# A helical minibinder against a DUF1292 protein

A tyrosine in a loop, with several aspartates nearby, is the landmark of this site on a DUF1292 domain-containing protein from Eubacteriales. Beside it lies a set of strands carrying methionines and charged side chains. The binder was a 90-residue miniprotein that met the site with two helices. All structures and outcomes here were computed, so every statement about binding is a prediction rather than a measurement.

Target sequence: MDPFAVMLMEKNKESGVLEKEIENYTISNHGNLIESIYMIHEEEKDLVYVKITTDKDVEDWEFPAILDYYDEDTLKNVALSCKEIEDTYNPTWEVVVEFIPIQDEMQKKLQALLNKHKEQLDEVYDTIKGKKEEYK

Starting binder: SFKRELRKFAKKELKSALSKTAKELQKHKIDEEKIERLLSKINDIYNNEVDKLIKEIDDDEDDDEIIKKFIKELEQLFQYFKSLVKEVIQ

Predicted structure:
């Protein structure tokens, strides 16, 4: 698995534009699952929003099946929240974690998040095998 | 769906642009770490702007007009990315 470079930028809440570079991370595994990532500076703490998705382009029947069987609670020990996003090309979830200023520690958190996500995805892919007729 | 097809188009455009940008920067002997940082930045900005464009679509608007606006916005983004690439190569 080739390393994947991830740049965290701050999103301006009012304009919705990514303006400031915050930090760079090197993700050893599953970095391709990150569709987008940004930080929002909140009054009490900085929050990192990570949109994670599938590692393949899913078929039309697979889309609802993956959403049905994906257990969003899988990530509760590493994230503040995880919920599915509407109007996406592939099944996608928005995950919120607290920003960690120590680069190495934030990098480890992102890697742990991605590892858990990949594990869940693989279980879902296996579980939905043979369910195509149920989702036509 | 219409929104899903727009995202598919946008994803293909980004993938092509990132590949071409990486090759261009490699030809100019740009440090690999700098290449990866620029590509990640482009990816972040692009996906953020695509998300905004998709959320702003008015379902009552004609599909052809939505497509024209979408493509125009993507072209503006790629012009901006060209300026970022030029700064790295200089």
């Amino acid at each position: 698995m080739d390393p994947f470079a991830v740049m965290l930028m701050e999103k301006n809440k009012e304009s919705g534009v990514l303006e400031k570079e915050i930090e760079n991370y090197t993700i050893s595994n599953h970095g391709n699952l990150i569709e987008s990532i940004y930080m929002i500076h909140e009054e009490e703490k900085d929050l990192v929003y990570v949109k994670i998705t599938t590692d393949k382009d899913v078929e039309d029947w697979e889309f609802p099946a993956i959403l049905d069987y994906y257990d969003e609670d899988t990530l509760k020990n590493v994230a503040l929240s995880c919920k599915e996003i509407e109007d996406t090309y592939n099944p996608t979830w928005e995950v919120v974690v607290e920003f960690i200023p120590i680069q190495d520690e934030m990098q480890k958190k992102l890697q742990a998040l991605l590892n858990k996500h990949k594990e869940q995805l693989d279980e879902v892919y296996d579980t939905i095998k043979g369910k195509k007729e149920e989702y036509k | 769906s219409f929104k899903r097809e727009l995202r598919k188009f946008a994803k293909k455009e980004l993938k092509s642009a990132l590949s071409k940008t990486a090759k261009e920067l490699q030809k100019h002997k740009i440090d690999e770490e700098k290449i990866e940082r620029l590509l990640s930045k482009i990816n972040d900005i692009y996906n953020n702007e695509v998300d905004k464009l998709i959320k702003e679509i008015d379902d009552d608007e004609d599909d052809d007009e939505i497509i024209k606006k979408f493509i125009k916005e993507l072209e503006q983004l790629f012009q901006y990315f060209k300026s970022l690439v030029k700064e790295v190569i200089q």

In the starting model, the binder's first helix presented lysines and arginines to the target's Tyr89, Asp57, Asp60 and Asp87. Its second helix ran past the target's Met7, Met9, Leu18 and Glu35. Each trial made one substitution in the best design so far, called the parent.

## The first helix and the Glu35 strand

Trial 1 was K12F, in the first helix, where the binder's Lys12 had no lasting contact with the target. The predicted effect on binding was favorable, and the variant became the parent. Phe12 made no lasting contact either. Farther off, the binder's Lys55 was no longer close to the like-charged target Lys51. That may have helped, but the contacts at position 12 do not explain the gain.

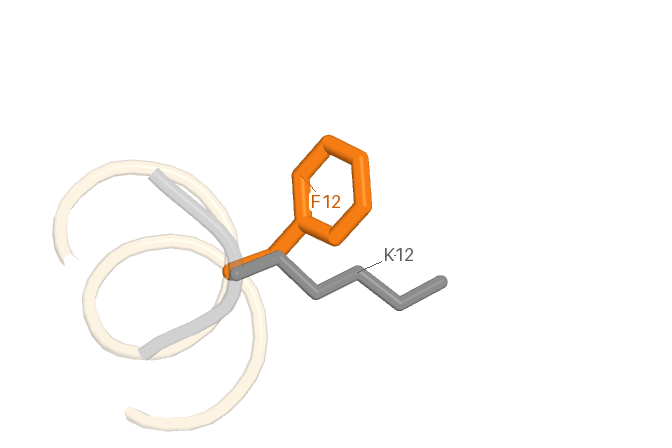
K12F, with the old side chain in gray and the new one in orange; target residues, blue in these close-ups, are too distant to be drawn here. Here and below, any dashes link polar atoms that lie close in one sampled model; the description keeps to bonds found in a majority of the models.

Trial 2, N47H, replaced a second-helix asparagine that hydrogen-bonded to the backbone of the target's Glu35. The variant showed improved binding in the prediction and was carried forward. His47 gave up that bond and rested against the target's Glu35 and Ser36. One turn away, the binder's Asp44 now met the target's Ser36 and Ile37 and bonded to the Ile37 backbone, although the binder's Arg7 and Lys41 each lost a packing contact. The compact ring probably seated the helix better against this strand.

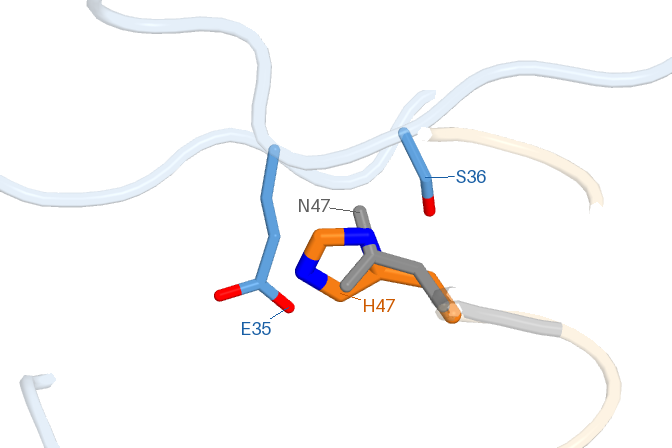
N47H, with the target's Glu35 and Ser36.

## The Tyr89 loop and the Met9 patch

In trial 3, K8L changed a first-helix lysine that lay against the target's Tyr89. Computed binding weakened relative to the parent, which was kept. Leu8 still reached the tyrosine, but the binder's Lys3 lost its salt bridge to the target's Asp87, and its Arg7 came away from Thr88. Removing a positive charge near so many aspartates may have loosened the helix.

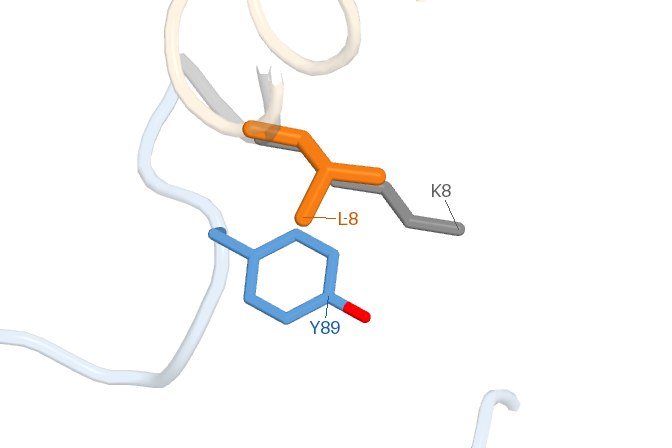
K8L, with the target's Tyr89.

Trial 4 tested I45Y in the second helix, where the binder's isoleucine nestled against the target's Met9 and Leu18. I'd call this a heavy loss for predicted binding, and it was dropped. Tyr45 touched the target's Val17 instead of either hydrophobic partner. The binder's Lys41 gained packing on the target's Met7 and Glu21, while the Lys3 bridge to Asp87 disappeared. The ring was probably too large for the space the isoleucine had filled.

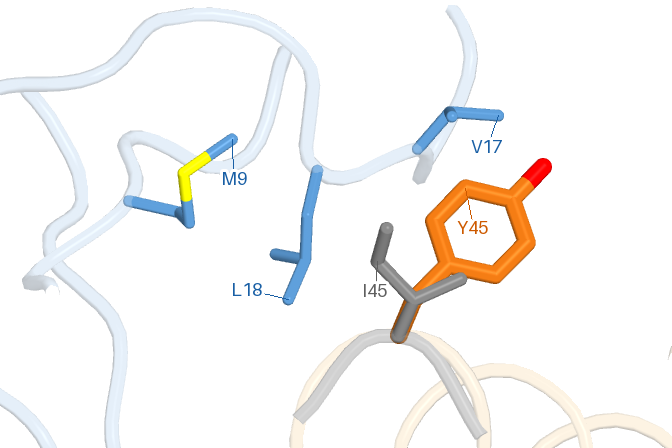
I45Y, with the target's Met9, Val17 and Leu18.

Trial 5, K8R, returned to the binder lysine beside the target's Tyr89. The predicted effect on binding was essentially null, so Lys8 stayed. Arg8 lay on the tyrosine, and the other contacts held. Arginine, like lysine, offers a long aliphatic stem with a positive tip, which seems to be what this position needs.

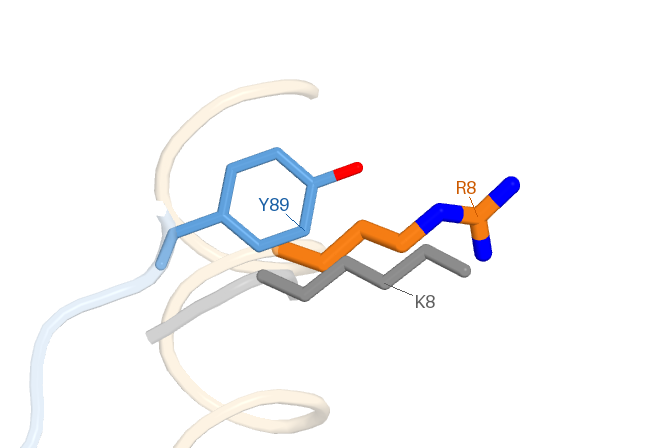
K8R, with the target's Tyr89.

Trial 6 was I45F, again replacing the isoleucine that contacted the target's Met9 and Leu18. The variant showed greatly reduced binding in the model and was discarded. It yielded no reliable arrangement of the complex, so its contacts could not be read. Since phenylalanine lacks tyrosine's hydroxyl, the trouble they shared was more likely the bulk and shape of the ring.

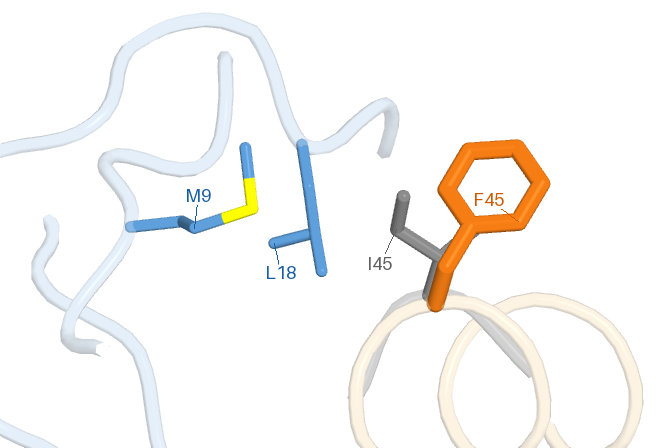
I45F, with the target's Met9 and Leu18.

With K8V in trial 7, valine took the place of the lysine against the target's Tyr89. Predicted binding fell far below that of the parent, which stood. Val8 still touched the tyrosine, but its neighbors rearranged. The binder's Ser1 bonded to the target's Asp87 and its Arg4 engaged Thr88. Meanwhile Arg4 left the target's Asp60 and Phe63, and Lys3 lost its bridge to Asp87. Valine removes the charge and is also short and poorly suited to helices, which may explain why it fared worse than leucine.

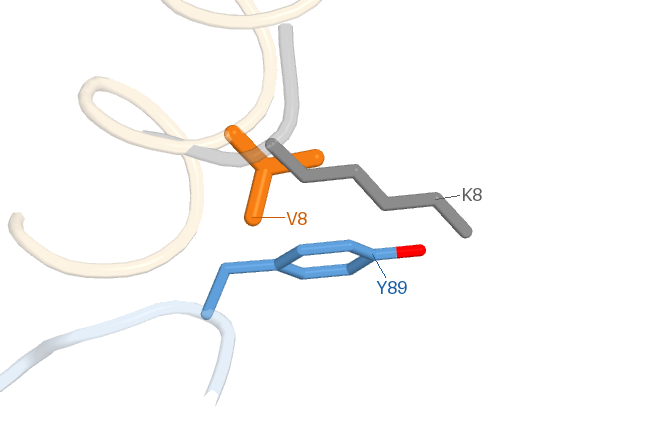
K8V, with the target's Tyr89.

## Salt bridges and the rim near Ala5

Trial 8, D51E, lengthened the second-helix aspartate that formed a salt bridge with the target's Lys51. I'd count this as a major setback for predicted binding, and Asp51 was retained. The complex could not be modelled with confidence. The charge was unchanged, so perhaps the extra methylene spoiled the geometry, but there was no dependable structure to confirm it.

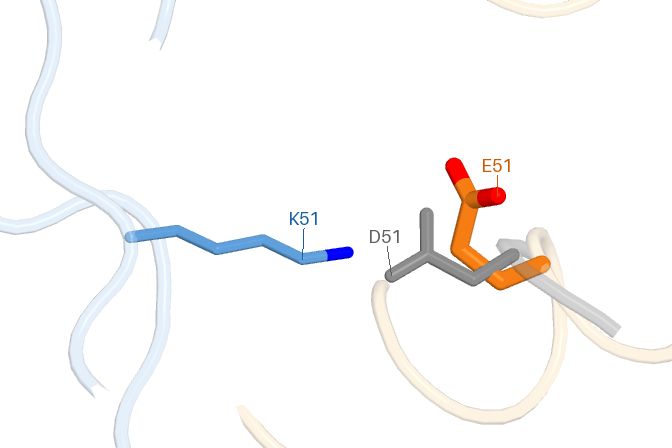
D51E, with the target's Lys51.

Trial 9 was R4I, in the first helix. The binder's Arg4 formed a salt bridge with the target's Asp60, lay against Phe63 and Tyr89, and hydrogen-bonded to the Tyr89 backbone. The computed effect on binding was strongly unfavorable, and the parent remained. Ile4 touched only the target's Asp87. The bridges from the binder's Lys3 to Asp87 and from its Lys11 to Asp57 also went, as did Arg7's contact with Thr88. Arginine's combination of reach, charge and hydrogen bonding probably anchored this whole stretch.

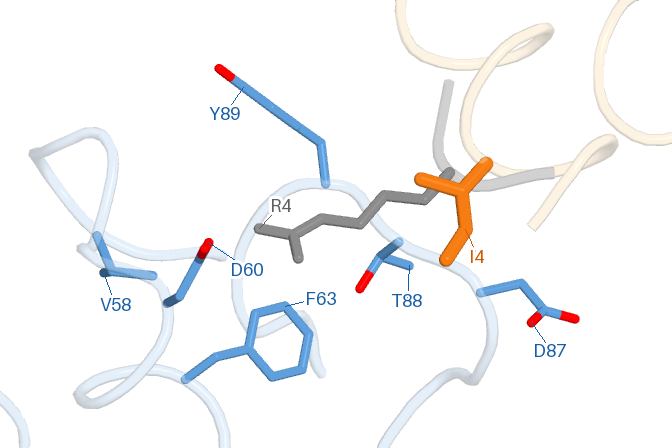
R4I, with the target's Val58, Asp60, Phe63, Asp87, Thr88 and Tyr89.

In trial 10, E36Y replaced a second-helix glutamate that only grazed the target's Ala5. The variant showed about the same predicted binding and was not adopted. Tyr36 came no more firmly into contact with the alanine, suggesting that this position lies too far out on the rim for extra bulk to matter.

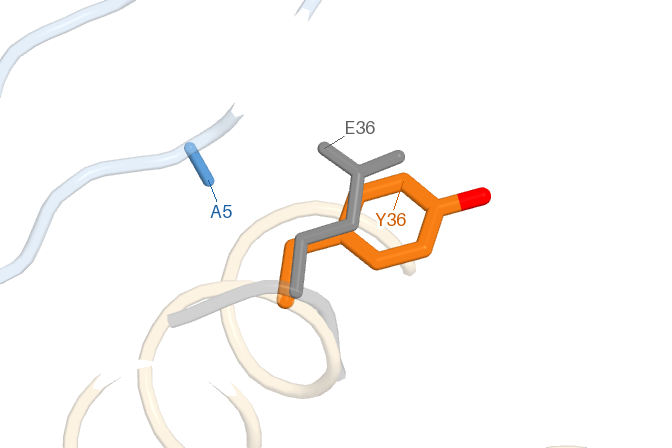
E36Y, with the target's Ala5.

Trial 11, R4Y, put an aromatic ring in place of the binder arginine that engaged the target's Asp60, Phe63 and Tyr89. Modelled binding weakened sharply, so Arg4 stayed. Tyr4 leaned on the target's Thr88 and Tyr89 but made neither the salt bridge nor the backbone bond. The binder's Lys3 lost Asp87 altogether, and its Arg7 lost Thr88. As with isoleucine, packing apparently could not replace the arginine's polar interactions.

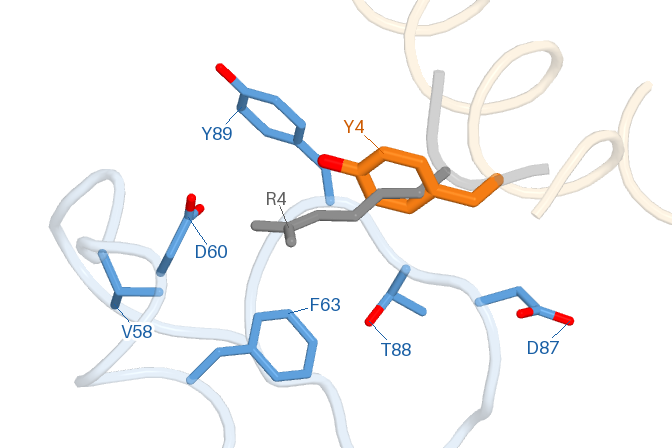
R4Y, with the target's Val58, Asp60, Phe63, Asp87, Thr88 and Tyr89.

## The second helix along the strands

Trial 12, H47Q, exchanged the binder histidine resting on the target's Glu35 and Ser36 for glutamine. I'd call it a loss for predicted binding, and His47 was kept. Gln47 contacted only Ser36, and the binder's Asp44 lost its hold on the target's Ser36 and Ile37. These were the Asp44 contacts that had arrived with histidine, supporting the idea that the ring helped position the neighboring turn.

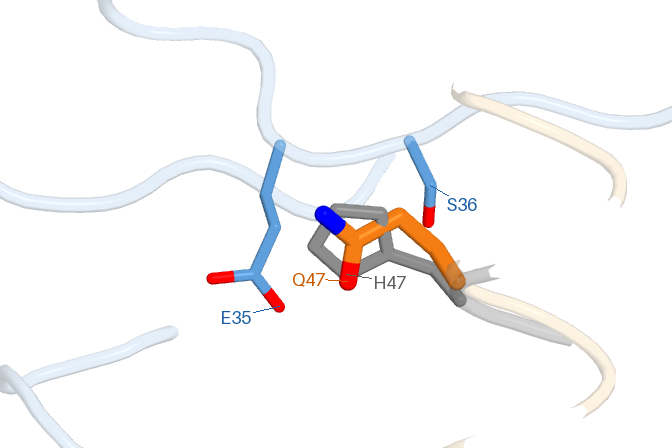
H47Q, with the target's Glu35 and Ser36.

Trial 13 was D44N, at the binder aspartate that touched the target's Ser36 and Ile37 and bonded to the Ile37 backbone. The predicted effect on binding was favorable, and this became the new parent. Asn44 hydrogen-bonded to the backbones of both Met7 and Ile37 of the target, and the binder's Lys41 gained packing on Met7 and Glu21. An amide can donate as well as accept hydrogen bonds, whereas a carboxylate only accepts them. That probably let Asn44 link the two strands without placing a charge against them.

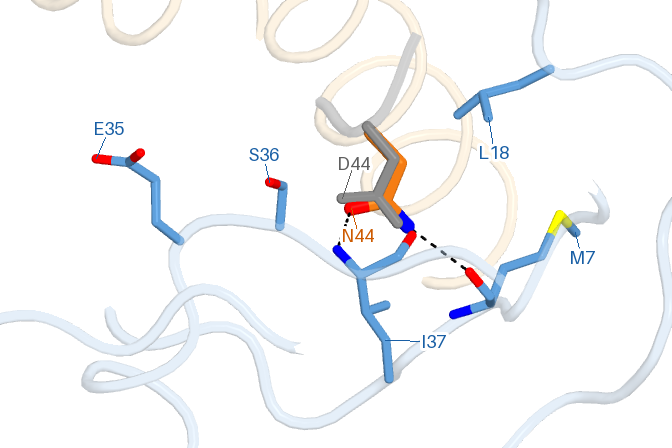
D44N, with the target's Met7, Leu18, Glu35, Ser36 and Ile37.

Trial 14, E49Q, neutralized a binder glutamate that brushed the target's Gly16 and Val17. The variant showed essentially unchanged binding in the prediction and was set aside. Gln49 had no persistent target contact, and elsewhere the binder's Arg7 came near the like-charged target Lys51. The charge at this peripheral position seemed to matter little.

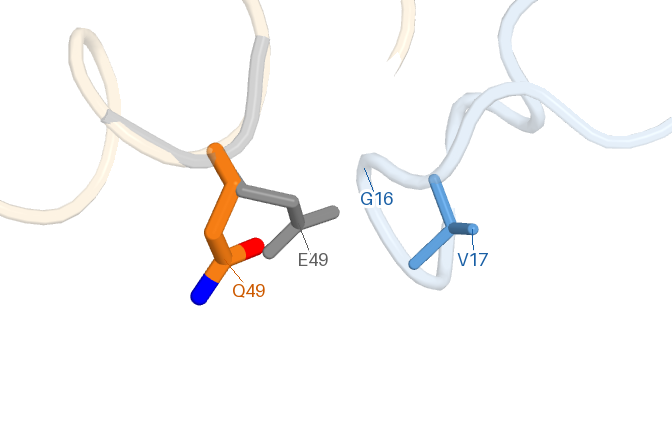
E49Q, with the target's Gly16 and Val17.

In trial 15, E36N altered the binder glutamate at the fringe of the target's Ala5. Computed binding stayed level with the parent, which was retained. Asn36 also just skimmed the alanine. With an acid, an aromatic and a small amide all behaving alike, the position probably contributed little.

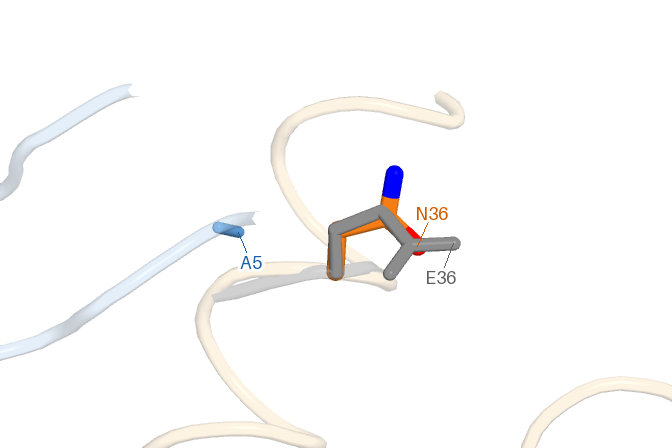
E36N, with the target's Ala5.

Trial 16 was H47R, at the histidine against the target's Glu35 and Ser36. I'd rate it a large loss for predicted binding, and it was not kept. Yet Arg47 contacted both residues and added a salt bridge and a backbone hydrogen bond to Glu35. The binder's Lys52 gained contacts with the target's Ser15 and Gly16, while its Ser40 lost packing on Met7. These contacts do not account for so large a drop. The longer side chain may have shifted the helix; either way, a new salt bridge did not guarantee a better prediction.

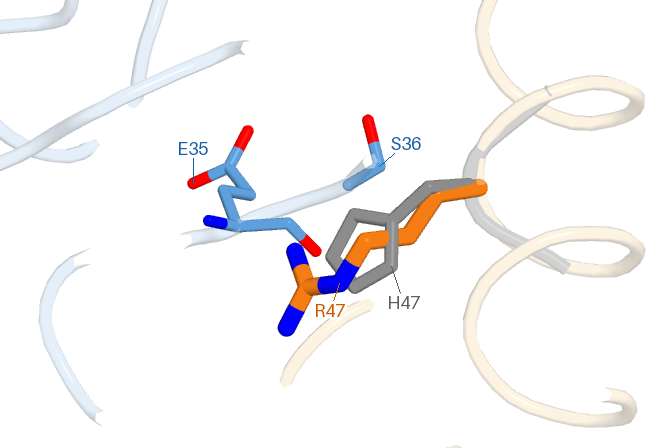
H47R, with the target's Glu35 and Ser36.

## The flank of Tyr89

Trial 17, K8D, reversed the charge of the binder lysine lying on the target's Tyr89. The predicted effect on binding was unfavorable, and the parent was kept. Asp8 still touched the tyrosine, but the bridges from the binder's Lys3 to Asp87 and from its Arg4 to Asp60 were lost. Its Arg7 left the target's Thr88 and approached Lys51. An acid probably sits poorly near the target's aspartates, though charge cannot be the whole explanation, since neutral valine fared worse.

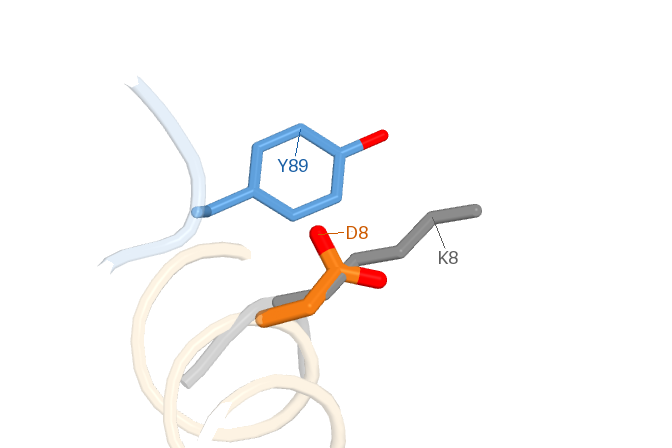
K8D, with the target's Tyr89.

## The assembled interface

The best design was the parent established in trial 13, carrying K12F, D44N and N47H. Its predicted binding was far better than that of the starting design, and its interface was modelled with confidence.

Final binder: SFKRELRKFAKFELKSALSKTAKELQKHKIDEEKIERLLSKINNIYHNEVDKLIKEIDDDEDDDEIIKKFIKELEQLFQYFKSLVKEVIQ

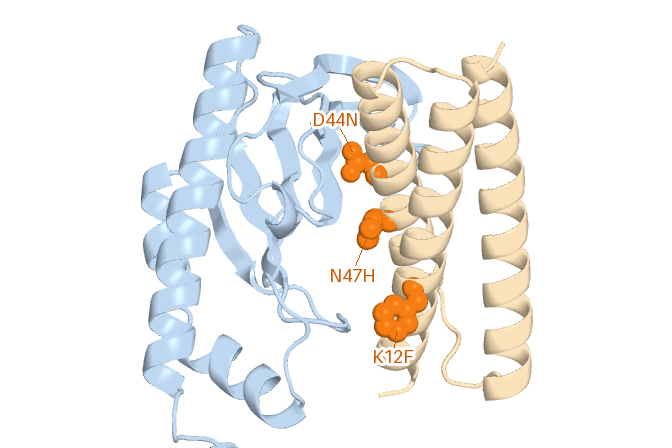
The final complex, with the target in pale blue, the binder in pale orange and the side chains that differ from the start as orange spheres.

On the binder's first helix, the predictions favor long, positive side chains facing the target's Tyr89 and its surrounding aspartates. Position 4 wants arginine, which reaches Asp60, Phe63 and Tyr89 together, and position 8 accepts lysine or arginine. The binder's Lys3, Arg7 and Lys11 complete this patch, though they were not varied. Phe12 was favored for reasons the contacts leave unclear.

On the second helix, the predictions favor a close fit: asparagine at 44 to bond to the target's Met7 and Ile37 backbones, isoleucine at 45 against Met9 and Leu18, histidine at 47 against Glu35 and Ser36, and aspartate at 51 for the target's Lys51. The binder's Ser40, Asn43, Asn48 and Lys52 add further backbone bonds but were not tested. Positions 36 and 49 tolerated the changes tried.

The predictions argue against uncharged replacements at binder position 4, hydrophobic or acidic ones at 8, aromatic rings at 45, glutamine or arginine at 47, and even the modest step to glutamate at 51.